Biochemist: The target is an outer membrane protein beta-barrel domain-containing protein from Acidobacteriota.

Target sequence: MRKFIGLGLLLGMFAVSAFAQEMATAPKAEIFGGYQYTRFDGGTNANGWNGAVTGNLNNWFGIAGDFSGAYKSQNGVSFNNYTYTFGPVVSYRHNETFTPFAHFLAGGYRASASFSGVSGSTNGFAMMFGGGVDVKATRHVGVRAIQFDWLSLHSNGNSDNNNMRISTGLLLRY

Starting binder: DEELIKALIDFIKKYPDDPNYQLAKEDLVGLPIGGKKYIKLLEEALKEGDFSSPEAKKDFEKILKIYKSQ

In silico complex, binder last:
Amino acid sequence: MRKFIGLGLLLGMFAVSAFAQEMATAPKAEIFGGYQYTRFDGGTNANGWNGAVTGNLNNWFGIAGDFSGAYKSQNGVSFNNYTYTFGPVVSYRHNETFTPFAHFLAGGYRASASFSGVSGSTNGFAMMFGGGVDVKATRHVGVRAIQFDWLSLHSNGNSDNNNMRISTGLLLRY
Amino acid sequence: DEELIKALIDFIKKYPDDPNYQLAKEDLVGLPIGGKKYIKLLEEALKEGDFSSPEAKKDFEKILKIYKSQ
Repeated sequence: MRKFIGLGLLLGMFAVSAFAQEMATAPKAEIFGGYQYTRFDGGTNANGWNGAVTGNLNNWFGIAGDFSGAYKSQNGVSFNNYTYTFGPVVSYRHNETFTPFAHFLAGGYRASASFSGVSGSTNGFAMMFGGGVDVKATRHVGVRAIQFDWLSLHSNGNSDNNNMRISTGLLLRY
Repeated sequence: DEELIKALIDFIKKYPDDPNYQLAKEDLVGLPIGGKKYIKLLEEALKEGDFSSPEAKKDFEKILKIYKSQ
């Protein structure tokens, strides 16, 4: 009994030390710019741009602002959806080249539609949970190889929870 | 929200000359997430007719096209 408890404590101490020794230094700030594709609930597809700014507070934790525009045109009808969300990001920096990350973001959205002089819009609350993998290219340039987000949109007591966004693009790191 | 949609449809059919007509159209187009579930309601309303003018009917047909194109 006592021998196993002591071994467990010693193994735990080594694991913590190994984790701390292997972490790469986070950039202070990151700017992402790229392409996104969103599939909304019901199968509606839209695409556009995605941008984000991240401030890293330490080697694993940061705060990000994420912005995107998604567009669809079908049968002369124009749709757009803008999102603006903010929140925590956690990053796994145990490889200098590959940085997996996850984030939880909340904020707002605006969805609009128009056809032949008739138009309207909706505003509401947006939440995102997702993550991806960033790949270092140079000291100051990276690639977000893939980012995948679950997106929840709420307006007037209704919610739409079956939205998925995929993003890819370039990072500037400072 | 179904009661609001029915009221907006009735307003659009009956009162295209009202100062609030443009706002009623905008409200119907800008209704919240899940608007696809109201397509059948809008189709039934179009089939019922009773539009006070040809222009009101044309505007309603444009709104229905927006809903169907989502």

All structures and effects on binding here are computed predictions, not laboratory measurements.

What does G to R at binder position 34 do?

Structural biologist: The glycine has no stable target contact, and replacing it is predicted to be harmless but no improvement. Arginine reaches target N158, while binder I33 loses target L153 and H154 and binder Q70 loses a hydrogen bond, perhaps cancelling the gain. The starting design remains our template.

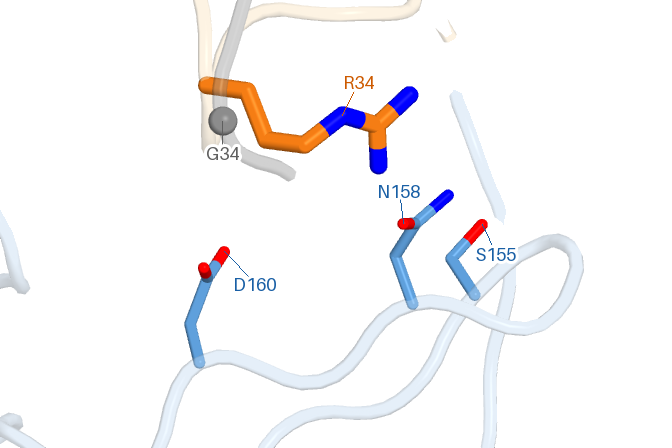
G to R at position 34 near target S155, N158 and D160, with the old residue gray, the new one orange and target residues blue. Only one of the repeated predictions is pictured each time, with dashes for its possible hydrogen bonds; only those that persist from model to model count as bonds in the text.

Biochemist: And S to L at position 69?

Structural biologist: This loop serine rests on target strand residues V77 and F79. The change is predicted to be harmful. No reliable pose emerges to show why, and the template stays.

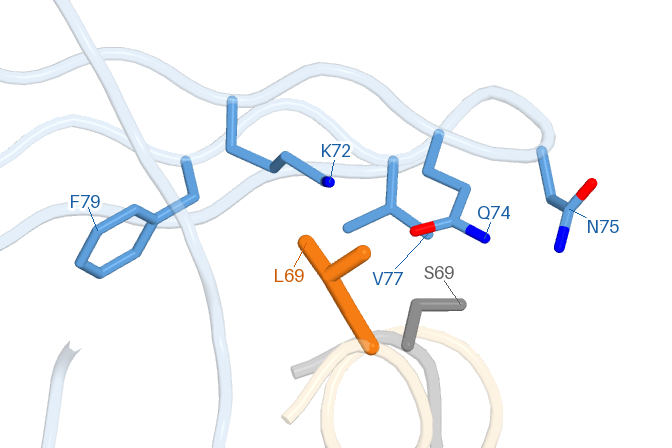
S to L at position 69, with target Q74, V77 and F79.

Biochemist: Suppose that change comes with L to A at position 31, P to F at 32 and G to R at 34?

Structural biologist: Of those helix 2 residues, only L31 touches the target, grazing T122. The combination is predicted to be helpful and becomes the template. Binder L69 nestles among target T44, K72, Q74, V77 and F79, its backbone hydrogen-bonding to T44. Binder F32 meets target F79 and A113, R34 brushes target S155 and D160, and A31 has no lasting contact. Burying more nonpolar surface may help, but no single change earns the credit: neither L69 nor R34 helps alone.

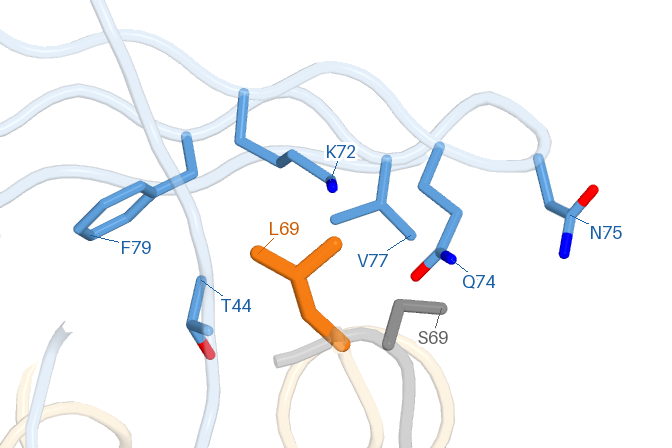
S to L at position 69, with target T44, K72, Q74, V77 and F79.

Biochemist: What about K to A at position 37?

Structural biologist: This loop lysine has no consistent target partner here, and its removal is predicted to be harmless. Alanine finds none either, which may explain the unchanged result. The template keeps lysine.

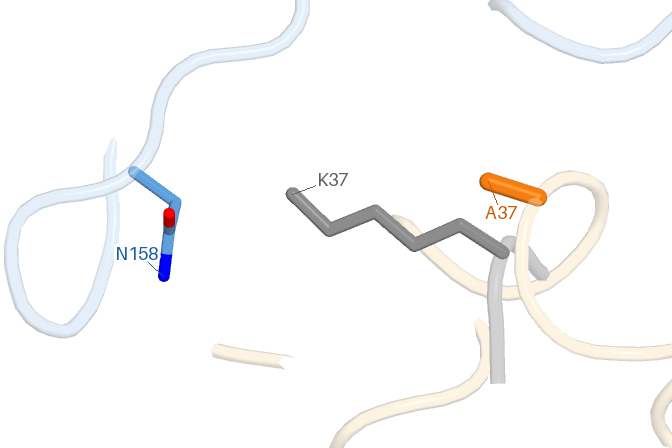
K to A at position 37, with target N158.

Biochemist: And next door, K to L at position 36?

Structural biologist: That lysine lies against target G42. Leucine is predicted to be helpful and joins the template. It contacts target N158, while binder I33 gains target S112, A113 and S121, and binder F32 leaves target F79 and A113. The benefit may come from seating I33 better on the strands.

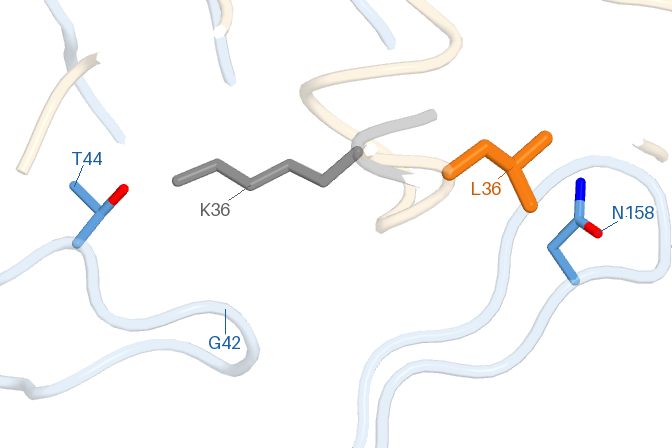
K to L at position 36, with target G42, T44 and N158.

Biochemist: How does E to T at position 26 fare?

Structural biologist: The glutamate, in helix 2, skims target S119 and G120. The change is predicted to be very harmful. Threonine skims the same pair, so local contacts don't explain it. Farther away, binder K65 loses target N75, and binder Q70 loses its backbone hydrogen bond with target N45.

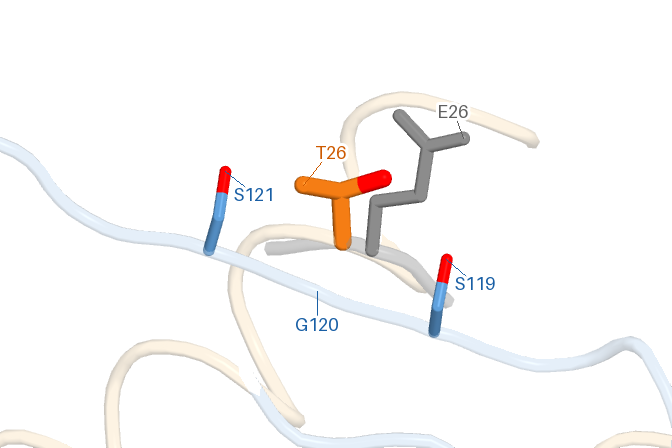
E to T at position 26, with target S119, G120 and S121.

Biochemist: Take R to D at position 34, K to A at 62, I to L at 63 and Q to F at 70.

Structural biologist: In the template, R34 lies on target T122, S155 and N156. In helix 4, K62 covers target F115, S116 and V118, and I63 also meets V118. Binder Q70's backbone bonds to target N45 and Q74. This variant is predicted to be severely harmful and has no dependable pose. Losing lysine's hydrogen bond to the target S116 backbone could contribute, but the changes can't be separated.

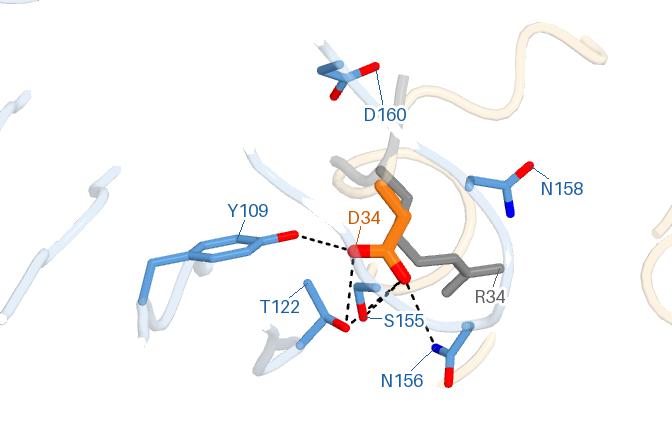
R to D at position 34, with target T122, S155, N156 and D160.

Biochemist: What of L to K at position 69 alone?

Structural biologist: Leucine occupies the patch around target V77 and F79. Lysine is predicted to be very harmful, leaving the binder's placement uncertain. A positive charge plausibly suits neither those nonpolar side chains nor nearby target K72.

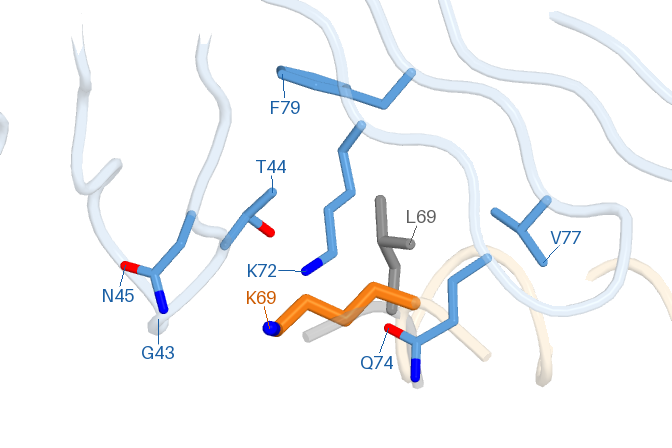
L to K at position 69, with target T44, K72, V77 and F79.

Biochemist: And R to Q at position 34, K to L at 62, I to Y at 63 and L to M at 69?

Structural biologist: The original residues touch the target around S155, F115, V118 and F79, respectively. Together the changes are predicted to be strongly harmful. Without a trustworthy pose, I can only suspect that too many contacts are disturbed at once.

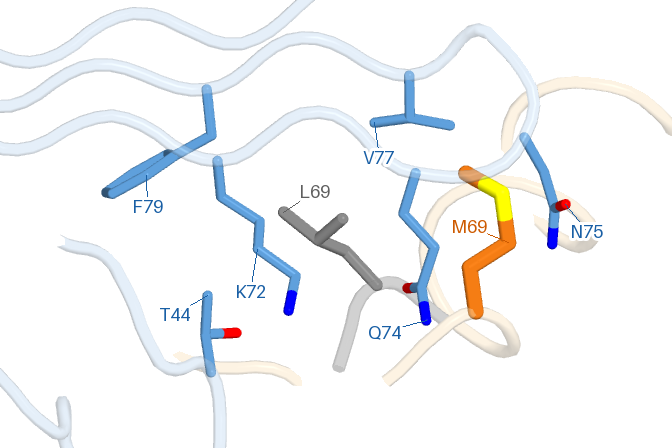
L to M at position 69, overlaid on the template's pose, with target K72, V77 and F79.

Biochemist: How about K to R at position 25, E to D at 26, R to H at 34 and L to F at 69?

Structural biologist: Binder K25 and E26 graze target S119, R34 lies by target S155, and L69 covers target V77 and F79. The set is predicted to be very harmful. Yet F69 keeps leucine's partners, H34 hydrogen-bonds to target S155 and D160, R25 reaches target V118, and D26 still touches lightly. Binder V29 and I33 both lose target A113, which may outweigh the new bonds.

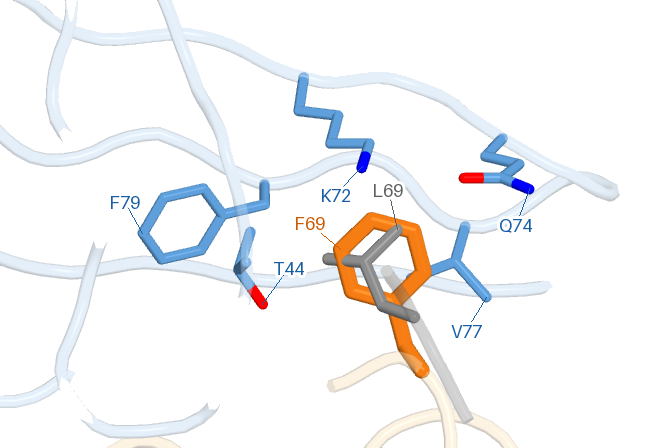
L to F at position 69, with target T44, K72, Q74, V77 and F79.

Biochemist: Consider E to S at position 26, D to M at 59, I to T at 66 and Q to T at 70.

Structural biologist: Binder E26 and D59 make glancing contacts, Q70 supplies backbone hydrogen bonds, and I66 presses on target S114, F115 and V118. This is predicted to be highly harmful, with no settled pose. Polar threonine may cover I66's greasy patch poorly, though its effect isn't isolated.

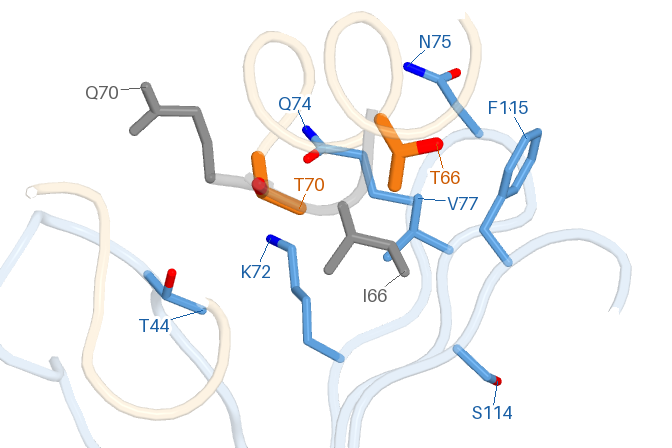
I to T at position 66 and Q to T at 70, overlaid on the template's pose, with target Q74, S114 and F115.

Biochemist: What happens with D to N at position 1, I to V at 63, K to M at 65 and K to D at 68?

Structural biologist: Binder D1 and K68 brush target N158 and Q74, respectively; I63 contacts target V118, and K65 lies along target N75 and F115. The variant is predicted to be very harmful. It can't be placed reliably, so weakened helix 4 packing is only a guess.

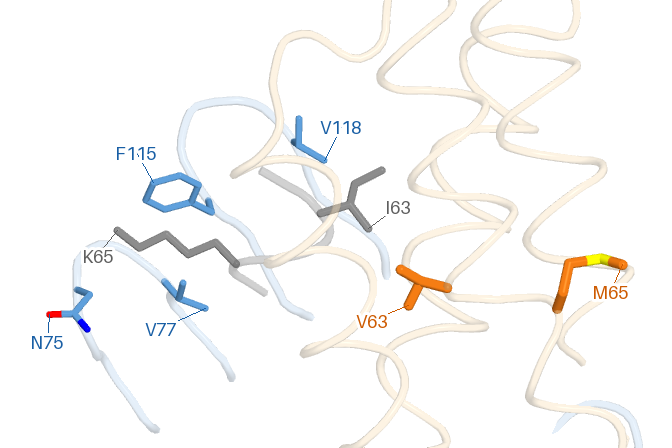
K to M at position 65 and I to V at 63, overlaid on the template's pose, with target N75, F115 and V118.

Biochemist: And V to Q at position 29, G to Y at 30, R to T at 34 and L to S at 69?

Structural biologist: Binder V29 sits on target A113, S119 and G120, and G30 skims target G120 and S121. Binder R34 and L69 hold their patches around target S155 and F79. These changes are predicted to be severely harmful, and the pose is unresolved. Tyrosine might crowd the strand while serine gives up nonpolar contact.

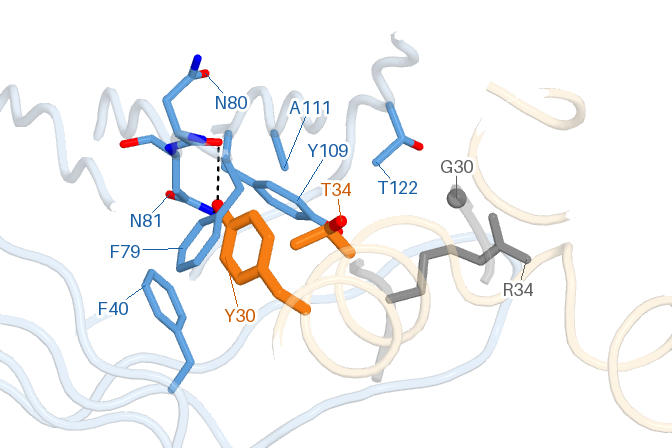
R to T at position 34 and G to Y at 30, with target F79, Y109, A111 and T122.

Biochemist: What does L to R at position 36 do?

Structural biologist: Leucine touches target N158. Arginine is predicted to be harmful, despite meeting target G42 and hydrogen-bonding to target T44. Binder I33 loses target S112, A113 and S121 as binder F32 returns to target F79 and A113. This resembles the lysine arrangement, suggesting that a long positive side chain here favors poorer seating.

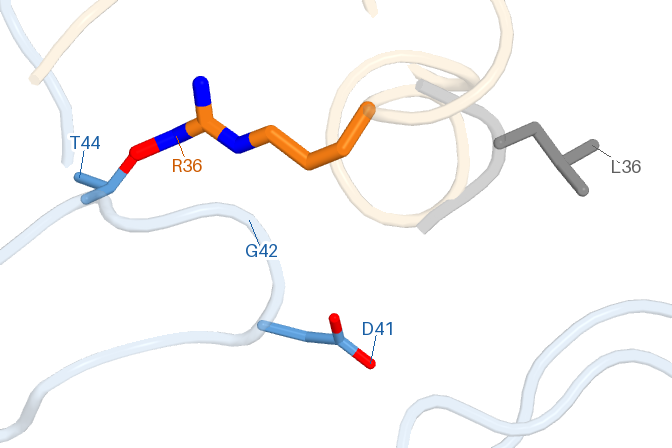
L to R at position 36, with the old binder laid onto the new pose, near target D41, G42 and T44.

Biochemist: Take V to L at position 29, K to R at 65, I to T at 66 and L to P at 69.

Structural biologist: Binder V29 contacts target A113, K65 and I66 share target F115, and L69 covers target V77 and F79. The combination is predicted to be very harmful. The binder shifts: L29 spreads to target S114 and V118, T66 moves to target K72, Q74 and V77, R65 makes only light contact, and P69 lands on target G43. Abandoning the nonpolar packing on target F79 and F115 may be the cost.

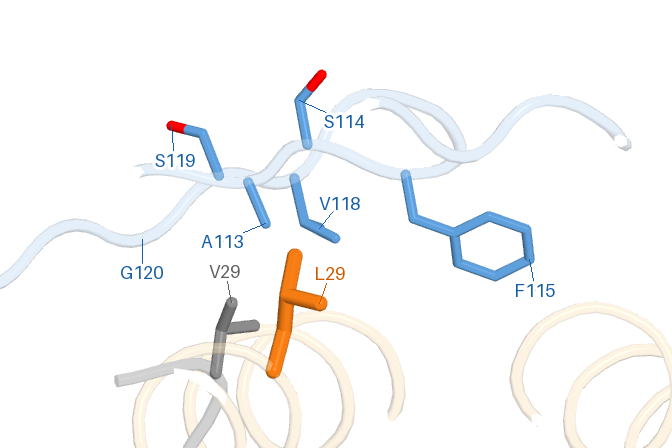
V to L at position 29, with target A113, S114, V118 and S119.

Biochemist: And V to A at position 29 by itself?

Structural biologist: Valine fits against target A113, S119 and G120. Trimming it is predicted to be strongly harmful. Alanine merely grazes target V118, S119 and G120. Binder I33 loses target A111, S112 and A113, with binder F32 taking over the first two. Valine's bulk probably helps seat helix 2 against these small residues.

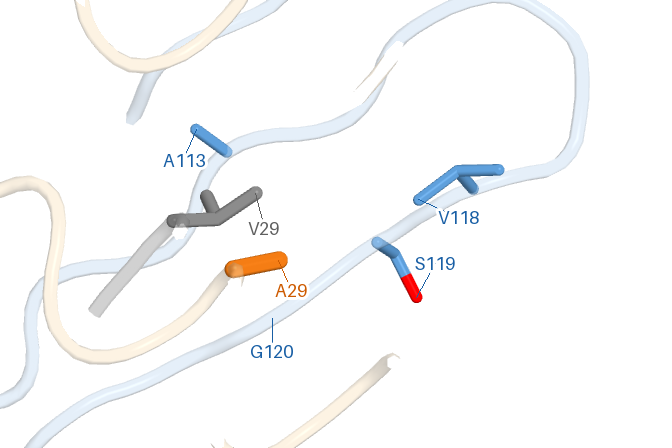
V to A at position 29, with target A113, V118, S119 and G120.

Biochemist: Which design comes out best?

Structural biologist: The template carrying A31, F32, R34, L36 and L69, whose predicted binding is far better than the starting design's.

Its sequence: DEELIKALIDFIKKYPDDPNYQLAKEDLVGAFIRGLKYIKLLEEALKEGDFSSPEAKKDFEKILKIYKLQ

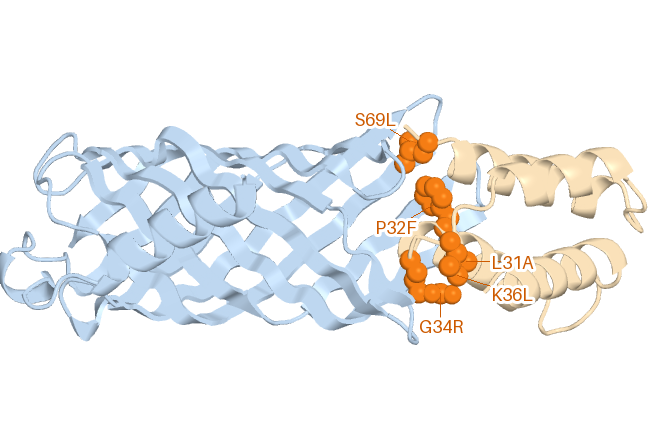
The whole final complex, with the target pale blue, the binder pale orange and side chains that differ from the start as orange spheres.

Biochemist: So what does this target want from a binder?

Structural biologist: The predictions favor branched nonpolar side chains, V29 and I33, against the small strand residues around target A113, with leucine rather than lysine or arginine at binder position 36. In the favored pose, binder K62, I63, K65 and I66 lay their hydrocarbon portions around target F115 and V118, while binder K37, K62 and Q70 hydrogen-bond to the target backbone. Binder L69 covers target V77 and F79, and binder R34 lies by target S155, though both bring a gain only within a combination that also changes positions 31 and 32.

The predictions disfavor alanine at binder position 29, threonine at 26 and lysine at 69. They also argue against gaining hydrogen bonds at the expense of I33's packing on the target strands.